Engineer: The target is the sporulation peptidase YabG from a Bacillota bacterium.

Target sequence: MLHIDGDQEYLDYCLKHYSKLGLEAYGVYVPETEQPKQVKKLIAQYQPDMIIMTGHDGYSRKKRSGNELDHYYHSKYFVQAVRNARLLRPDKDSLVIFAGACQSHYEAILEAGANYASSPERKLINCYDPVLVAETVCFTPLGKTADIVAVIGNTITGREGIGGIETRGLLRTSLPAPTHSNH

Starting minibinder: TREEPRRPKRIRRNRMMRKTLKKMKRLWDEFLEALQGMDPEEQYEARRRFNRSMFEEFMEFLEVLREEEEEEL

Here is the predicted structure of the unmutated complex.
Amino acid sequence: MLHIDGDQEYLDYCLKHYSKLGLEAYGVYVPETEQPKQVKKLIAQYQPDMIIMTGHDGYSRKKRSGNELDHYYHSKYFVQAVRNARLLRPDKDSLVIFAGACQSHYEAILEAGANYASSPERKLINCYDPVLVAETVCFTPLGKTADIVAVIGNTITGREGIGGIETRGLLRTSLPAPTHSNH
Amino acid sequence: TREEPRRPKRIRRNRMMRKTLKKMKRLWDEFLEALQGMDPEEQYEARRRFNRSMFEEFMEFLEVLREEEEEEL
């Protein structure tokens, strides 16, 4: 999997969690405003089965309409990054996408082609919520569906901050099982 | 290469994760309530400290899960 984050400190924490979980994860620090420009190159380089695109976001109530992307600090960049990823990888089963941050425009990010997004009720999300989504999906067998109630329920923030669609699991098994490295 | 036999590790890990996750959900909700009334700069600093504290607690939890699972070689 590939984790793209606009916050270097939180990226470093998430990578340590992936390592402890036994998830093969690559992390790249990319400012939110630059994620749309870099996502295609990063997908080509790492060929991931899942991507996380996150960082910082927020919602300004000074604007007249609460549904416009212009009312959010970074939601439009998450939307465009998801669109660019889907242009390259249109199959939602071959590439699982989580996108968004605190208070992000959930509906626009899902419409852009994400499987999972923040934030349905514009709640602040925990920086480890994307890790927990990735854990549930990556440890669900390929022949099974990651139950959306379970995916959301296994997050710290829950359904006010994390939402998505039914998505096929990514866990591959082999027969015969690969042998250990004997050192 | 490493063999990955199917085991009940995920069931045990999910059980332990549910206990710790329930605690983390409660702590996060209480923390968000405590943020109300802080100015934006105070909220930013408080979130940094909280997330760092939650990271260390979560890492310890993952270590316990690995120790309870048999045959983590």
């Amino acid at each position: 999997m590939l984790h793209i984050d606009g916050d270097q400190e939180y990226l470093d924490y998430c990578l340590k969690h992936y390592s402890k979980l036994g998830l093969e994860a690559y992390g790249v620090y990319v400012p939110e405003t630059e994620q749309p420009k870099q996502v295609k190159k990063l997908i080509a380089q790492y060929q991931p089965d899942m991507i996380i695109m996150t960082g910082h976001d927020g919602y300004s109530r000074k604007k007249r309409s609460g549904n416009e992307l212009d009312h959010y600090y970074h939601s439009k960049y998450f939307v465009q990054a998801v669109r660019n990823a889907r242009l390259l990888r249109p199959d939602k089963d071959s590439l699982v996408i989580f996108a968004g941050a605190c208070q992000s425009h959930y509906e626009a990010i899902l419409e852009a082609g994400a499987n999972y997004a923040s934030s349905p009720e514009r709640k602040l999300i925990n920086c480890y919520d994307p890790v927990l989504v990735a854990e549930t999906v990556c440890f669900t067998p390929l022949g099974k569906t990651a139950d959306i109630v379970a995916v959301i329920g296994n997050t710290i923030t829950g359904r006010e901050g994390i939402g998505g669609i039914e998505t096929r699991g990514l866990l591959r098994t082999s027969l015969p099982a690969p042998t250990h490295s004997n050192h | 290469t490493r063999e990955e036999p199917r085991r009940p590790k995920r069931i045990r890990r999910n059980r332990m994760m549910r206990k710790t996750l329930k605690k983390m959900k409660r702590l996060w909700d209480e923390f968000l309530e405590a943020l109300q009334g802080m100015d934006p700069e105070e909220q930013y600093e408080a979130r940094r400290r909280f997330n760092r504290s939650m990271f260390e607690e979560f890492m310890e939890f993952l270590e316990v899960l690995r120790e309870e699972e048999e045959e983590e070689l």

Analyst: All structures and binding changes here are computed predictions, not measurements.

Engineer: What's the verdict on E to N at binder position 4?

Analyst: Neutral, with predicted binding about unchanged. Neither side chain holds a contact with the target from this spot early in helix 1. The starting design remains the baseline.

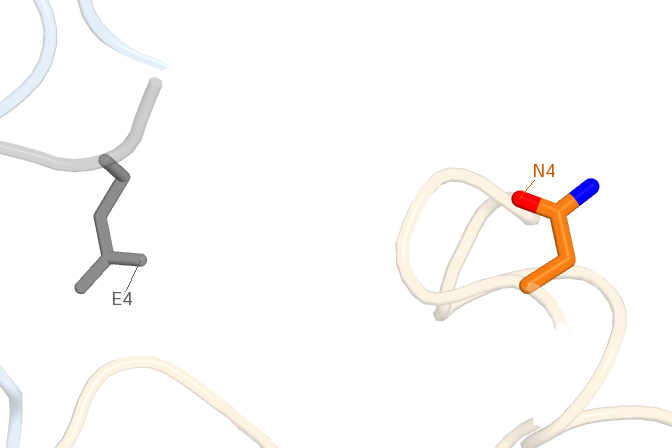
E to N at position 4, overlaid on the new pose, with the old side chain gray, the new orange, and no target residues (otherwise blue) near enough to draw. Only one of the repeated predictions is pictured each time, with dashes for its possible hydrogen bonds; only those that persist from model to model count as bonds in the text.

Engineer: Are K to L at position 25, L to W at 32 and F to V at 55 expected to increase affinity?

Analyst: No, a large decrease is expected. In the baseline, K25 hydrogen-bonds to the backbone of target G153 and T155, L32 rests against target K123 and L124, and F55 lies on target Y13, K16, H17 and Y128. The mutant has no reliable pose, so its contacts are unknown and no single substitution can be blamed.

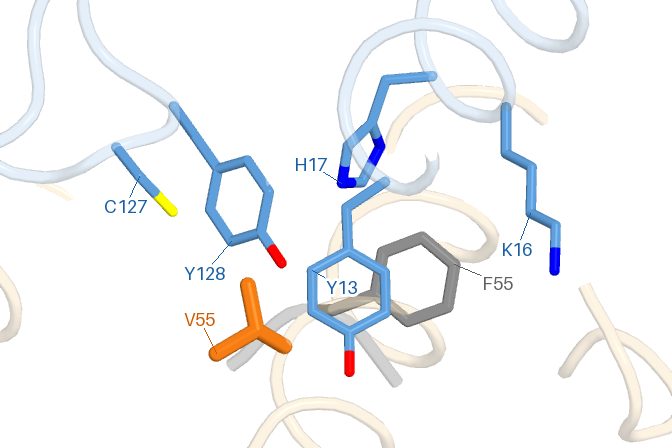
F to V at position 55, overlaid on the earlier pose, with target Y13, K16, H17 and Y128.

Engineer: Is the mutant with L to V at position 21, L to V at 62 and E to P at 63 a stronger binder?

Analyst: No, it's predicted to bind about as well, so the baseline stays. Binder L21 sits against target N154 and I156, whereas valine only grazes N154 and T155. Proline gives up the salt bridge to target K20, but binder V62 and M59 gain backbone hydrogen bonds to that lysine, which may compensate.

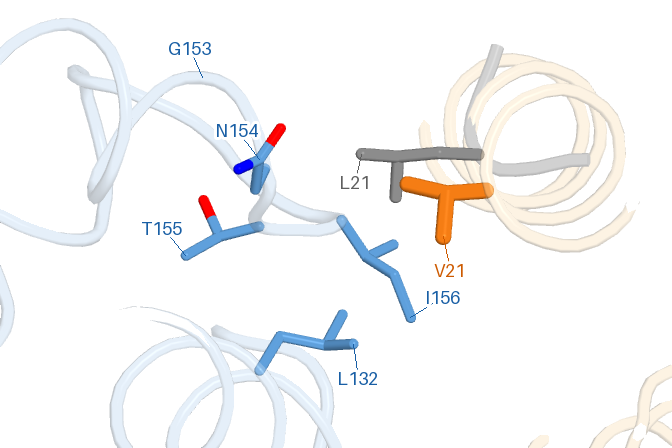
L to V at position 21, near target N154, T155 and I156.

Engineer: What about R to L at position 2, F to L at 55 and F to Q at 58?

Analyst: Unfavourable, with much weaker predicted binding. Leucine at 55 keeps target Y13 and Y128 but loses K16 and H17, and binder M59 leaves target K20. Glutamine at 58 still meets target H17, and R2 has only a glancing contact to lose. Removing the aromatic rings from helix 2 is the likely cost, though neither is isolated.

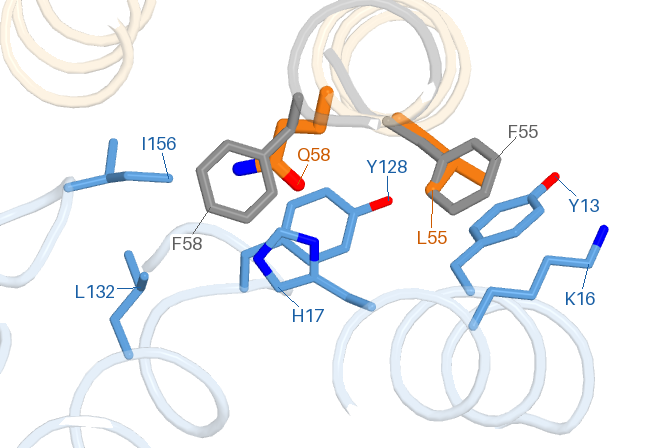
F to L at position 55 and F to Q at 58, with target Y13, K16, H17 and Y128.

Engineer: Is R to Q at position 48 expected to increase affinity?

Analyst: No, a decrease is expected. This helix 2 arginine forms salt bridges with target D7 and E9, while neutral glutamine hydrogen-bonds to target Y10 instead. The pose shifts, and binder N51 loses its backbone hydrogen bond to target Y128. The acidic patch appears to want a positive partner.

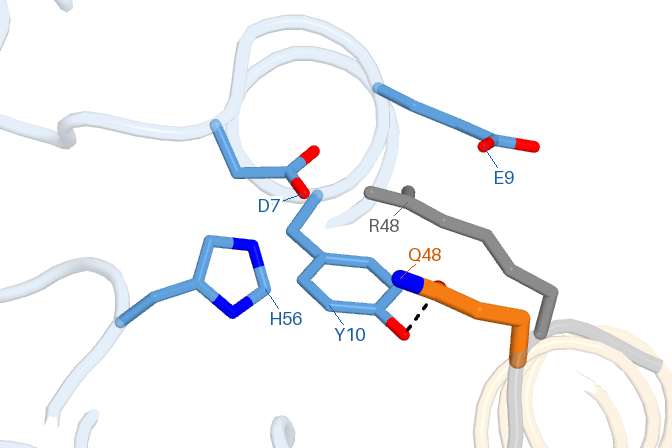
R to Q at position 48, with target D7, E9 and Y10.

Engineer: Do E to D at position 3, L to F at 21 and R to G at 66 make a stronger binder?

Analyst: No, the prediction is a weaker one. Phenylalanine at 21 contacts target L132 instead of N154 and I156, and binder K25 loses its hydrogen bond to target T155. The ring may be too bulky here, but it isn't tested alone. Position 3 loses only a faint contact, and glycine at 66 removes a like charge near target K20 but may loosen helix 2.

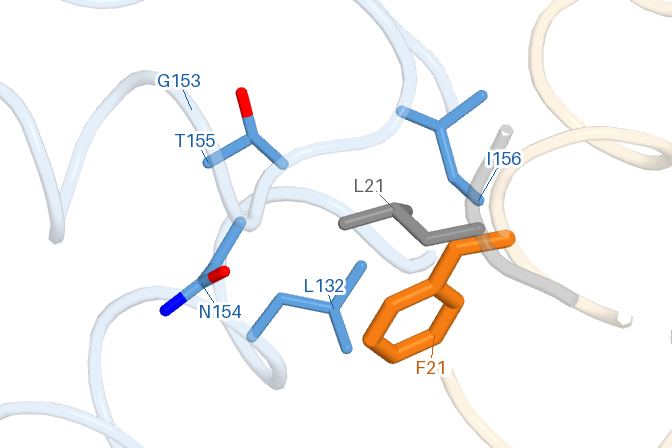
L to F at position 21, with target L132, N154, T155 and I156.

Engineer: What's the verdict on N to A at position 51?

Analyst: Favourable: predicted binding improves, and this becomes the baseline. Alanine drops asparagine's hydrogen bond to target Y10 and its contact with target C127, but still nestles against Y10 and keeps the backbone hydrogen bond to target Y128. A small, helix-favouring residue may fit better and avoid the cost of burying a polar group.

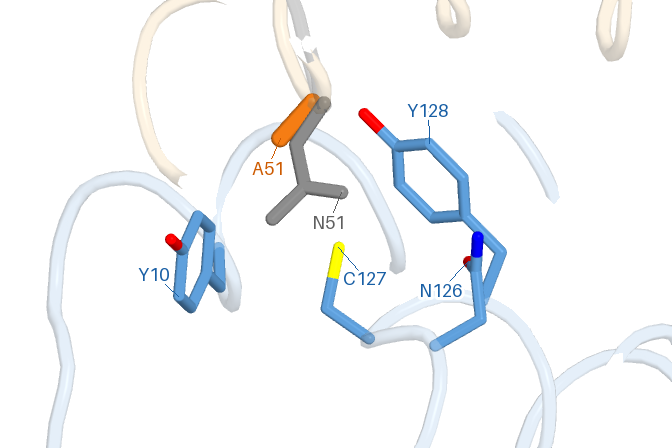
N to A at position 51, with target Y10, C127 and Y128.

Engineer: Are F to L at position 55 and E to Q at both 71 and 72 expected to increase affinity?

Analyst: No, a large drop is expected, and the mutant can't be placed with confidence. The binder's glutamates make no lasting target contact, so suspicion falls on losing the ring that spans target Y13, K16, H17 and Y128.

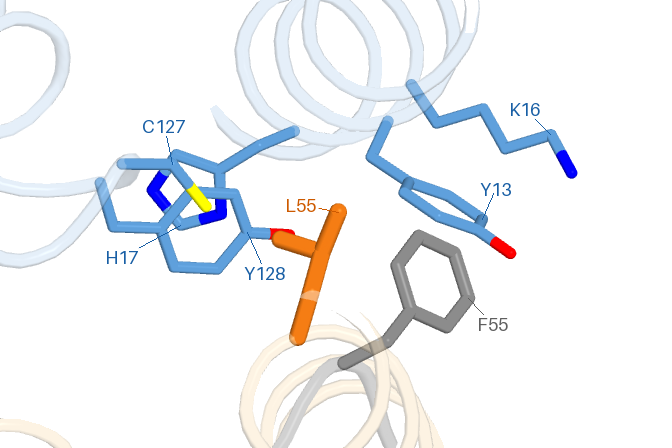
F to L at position 55, with target Y13, K16, H17 and Y128.

Engineer: Is the mutant with E to S at position 4, P to L at 8 and E to D at 56 a stronger binder?

Analyst: Yes, it's predicted to be stronger, and all three substitutions join A51 in the baseline. None of these positions holds a target contact before or after, so contacts don't explain the gain. Replacing proline might steady helix 1, but no substitution can be credited alone.

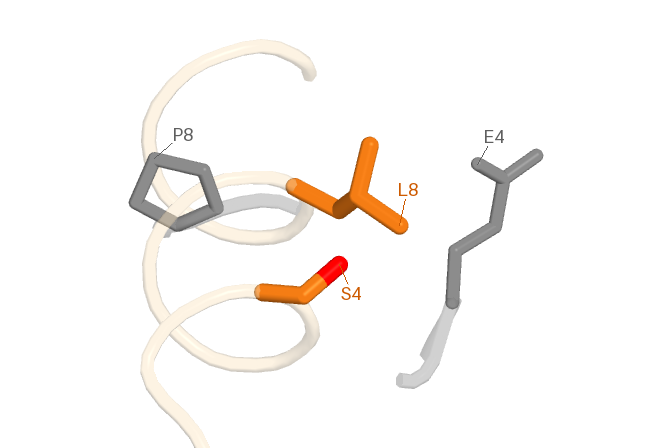
E to S at position 4 and P to L at 8, overlaid on the new pose, with no target residue near enough to draw.

Engineer: What's the verdict on F to A at position 58?

Analyst: Very unfavourable, with far weaker predicted binding and no trustworthy pose. In the current baseline, this helix 2 ring fits among target H17, Y128, V131, L132 and I156. Alanine's methyl group presumably leaves that largely hydrophobic site unfilled.

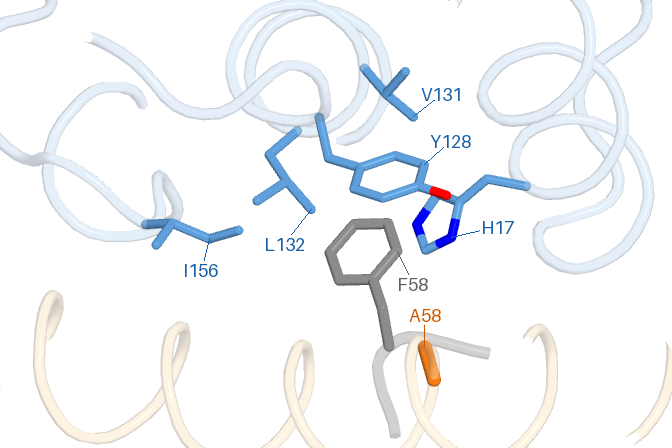
F to A at position 58, with target H17, Y128, V131, L132 and I156.

Engineer: Is F to M at position 61 expected to increase affinity?

Analyst: No, a large decrease is expected. Binder F61 only brushes target L132, and methionine has no steady contact. Elsewhere, binder Y44 leaves target H56 while binder L21 gains target I156. These changes hardly explain so large a loss; perhaps the ring supports the binder's own helix packing.

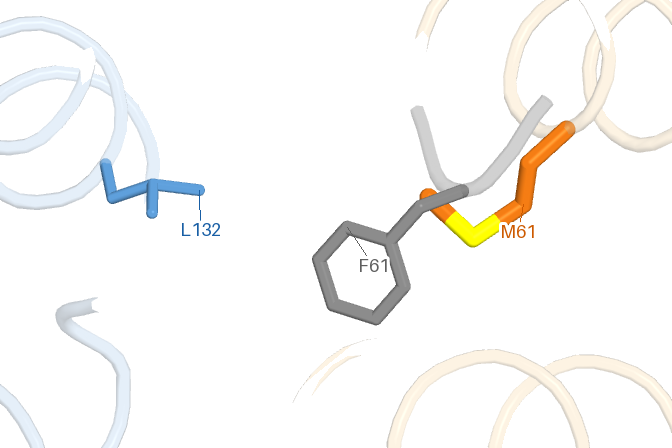
F to M at position 61, beside target L132.

Engineer: Do R to K at position 15, R to Y at 47 and M to K at 54 make a stronger binder?

Analyst: No, a much weaker one is predicted, with an uncertain pose. Binder R15 has no stable contact, R47 skims target Y10, H56, C102 and L124, and M54 lightly touches target N126, Y128 and I156. Such light contacts don't reveal which substitution matters.

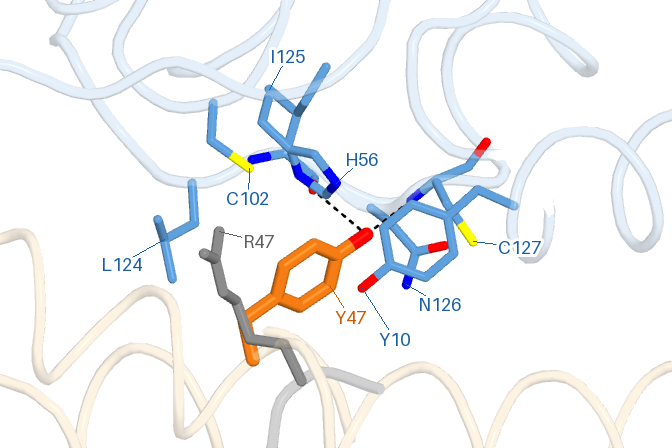
R to Y at position 47, with target Y10, H56, C102 and L124.

Engineer: What's the verdict on R to K at position 12?

Analyst: Neutral: modelled binding is about the same, and the baseline stands. The substitution keeps the positive charge at a helix 1 position where neither residue engages the target.

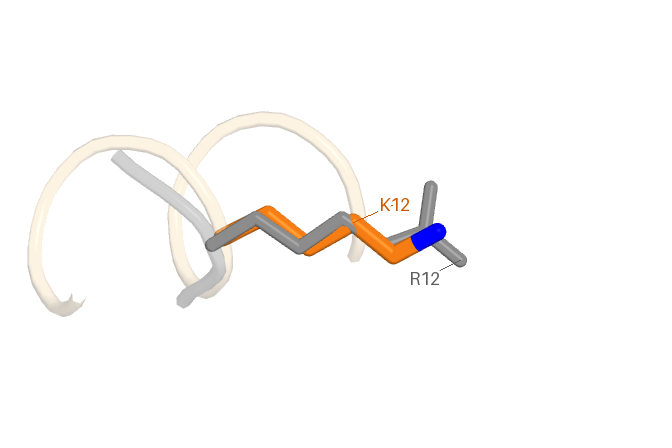
R to K at position 12, with no target residue near enough to draw.

Engineer: Are Q to A at position 36, M to K at 54 and L to M at 73 expected to increase affinity?

Analyst: No, little change is expected, so they aren't kept. Binder loop position 36 stays clear of the target, and the terminal residue loses a faint touch on target L171. Lysine at 54 just reaches target Y128. Its tolerance here suggests that R to Y at 47, or the combination, causes the earlier loss.

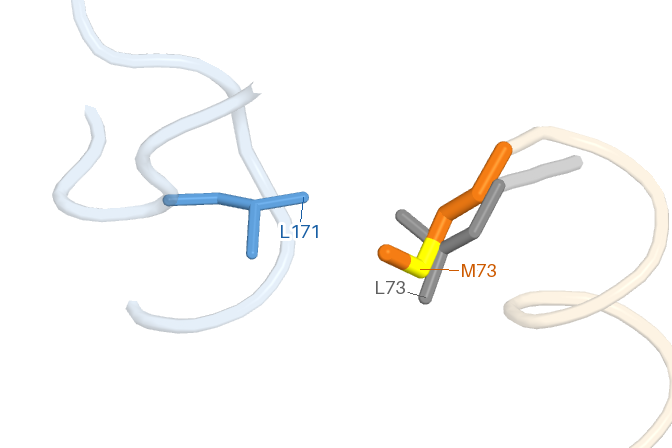
L to M at position 73, beside target L171.

Engineer: Is the mutant with L to F at position 35, F to W at 61 and E to W at 69 a stronger binder?

Analyst: No, it's predicted to be far weaker. None of the larger side chains holds a contact. Position 35 loses its slight touch on target L124, and 69 leaves target F139, though it also sheds a like charge near target E135. Binder F58 loses target V131 and I156, and binder L65 loses E135. Changing F61 may again disturb the packing, but it isn't isolated here.

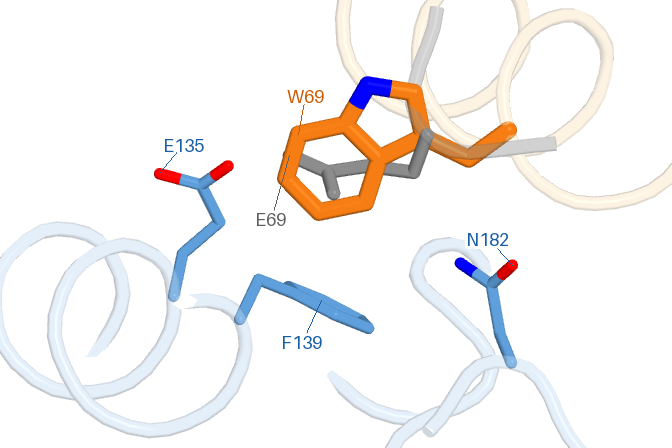
E to W at position 69, with target E135 and F139.

Engineer: What's the verdict on K to Q at position 25?

Analyst: Strongly unfavourable: predicted binding falls sharply, with no dependable pose. This helix 1 lysine lies along target I156 and hydrogen-bonds to the backbone of target G153 and T155. Glutamine is shorter and uncharged, and leucine in the earlier mutant is too, so both reach and charge probably matter.

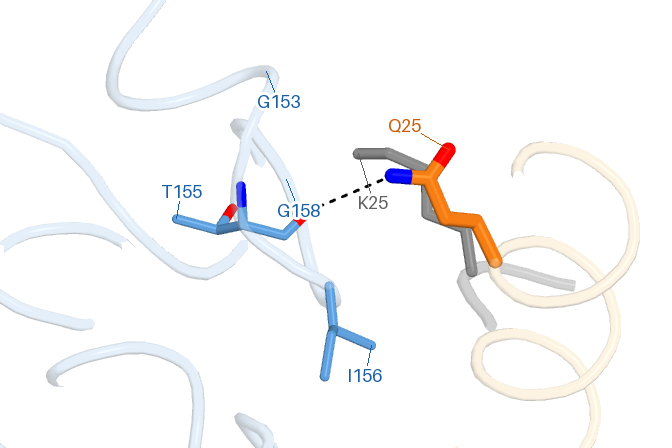
K to Q at position 25, with target G153, T155 and I156.

Engineer: Which design comes out best overall?

Analyst: The one carrying E to S at position 4, P to L at 8, N to A at 51 and E to D at 56. It has a confidently modelled interface and is predicted to bind better than the start.

Final sequence: TRESPRRLKRIRRNRMMRKTLKKMKRLWDEFLEALQGMDPEEQYEARRRFARSMFDEFMEFLEVLREEEEEEL

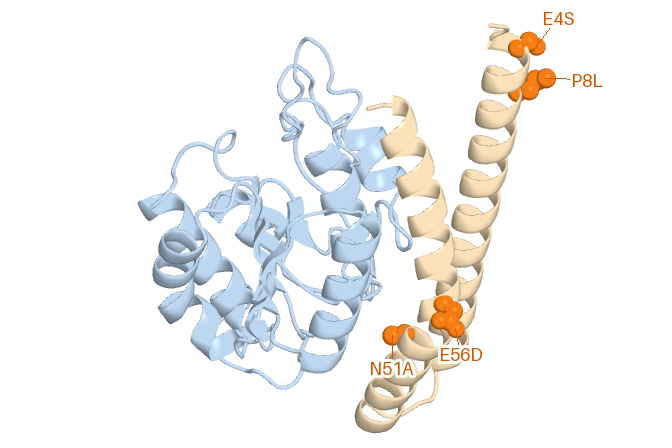
The final complex, target pale blue and binder pale orange, with side chains that differ from the start as orange spheres.

Engineer: What does this target want from a binder?

Analyst: On helix 1, the predictions favour lysine at 25, reaching the target backbone at G153 and T155. Binder W28 lies across target L124, I125, N126, I156 and T157, and binder D29 pairs with target K123, though neither is varied.

On helix 2, they favour arginine at 48 facing target D7 and E9, and small alanine at 51 against target Y10. They favour phenylalanine at 58 in the hydrophobic site around target Y128, V131 and L132, and at 61 despite its light contact. Phenylalanine at 55, over target Y13, K16 and H17, also looks important, though it only changes alongside other positions.

They argue against removing the charge at 25 or 48, shrinking the rings at 55 or 58, replacing F61 and, more tentatively, adding aromatic bulk at 21 or 47.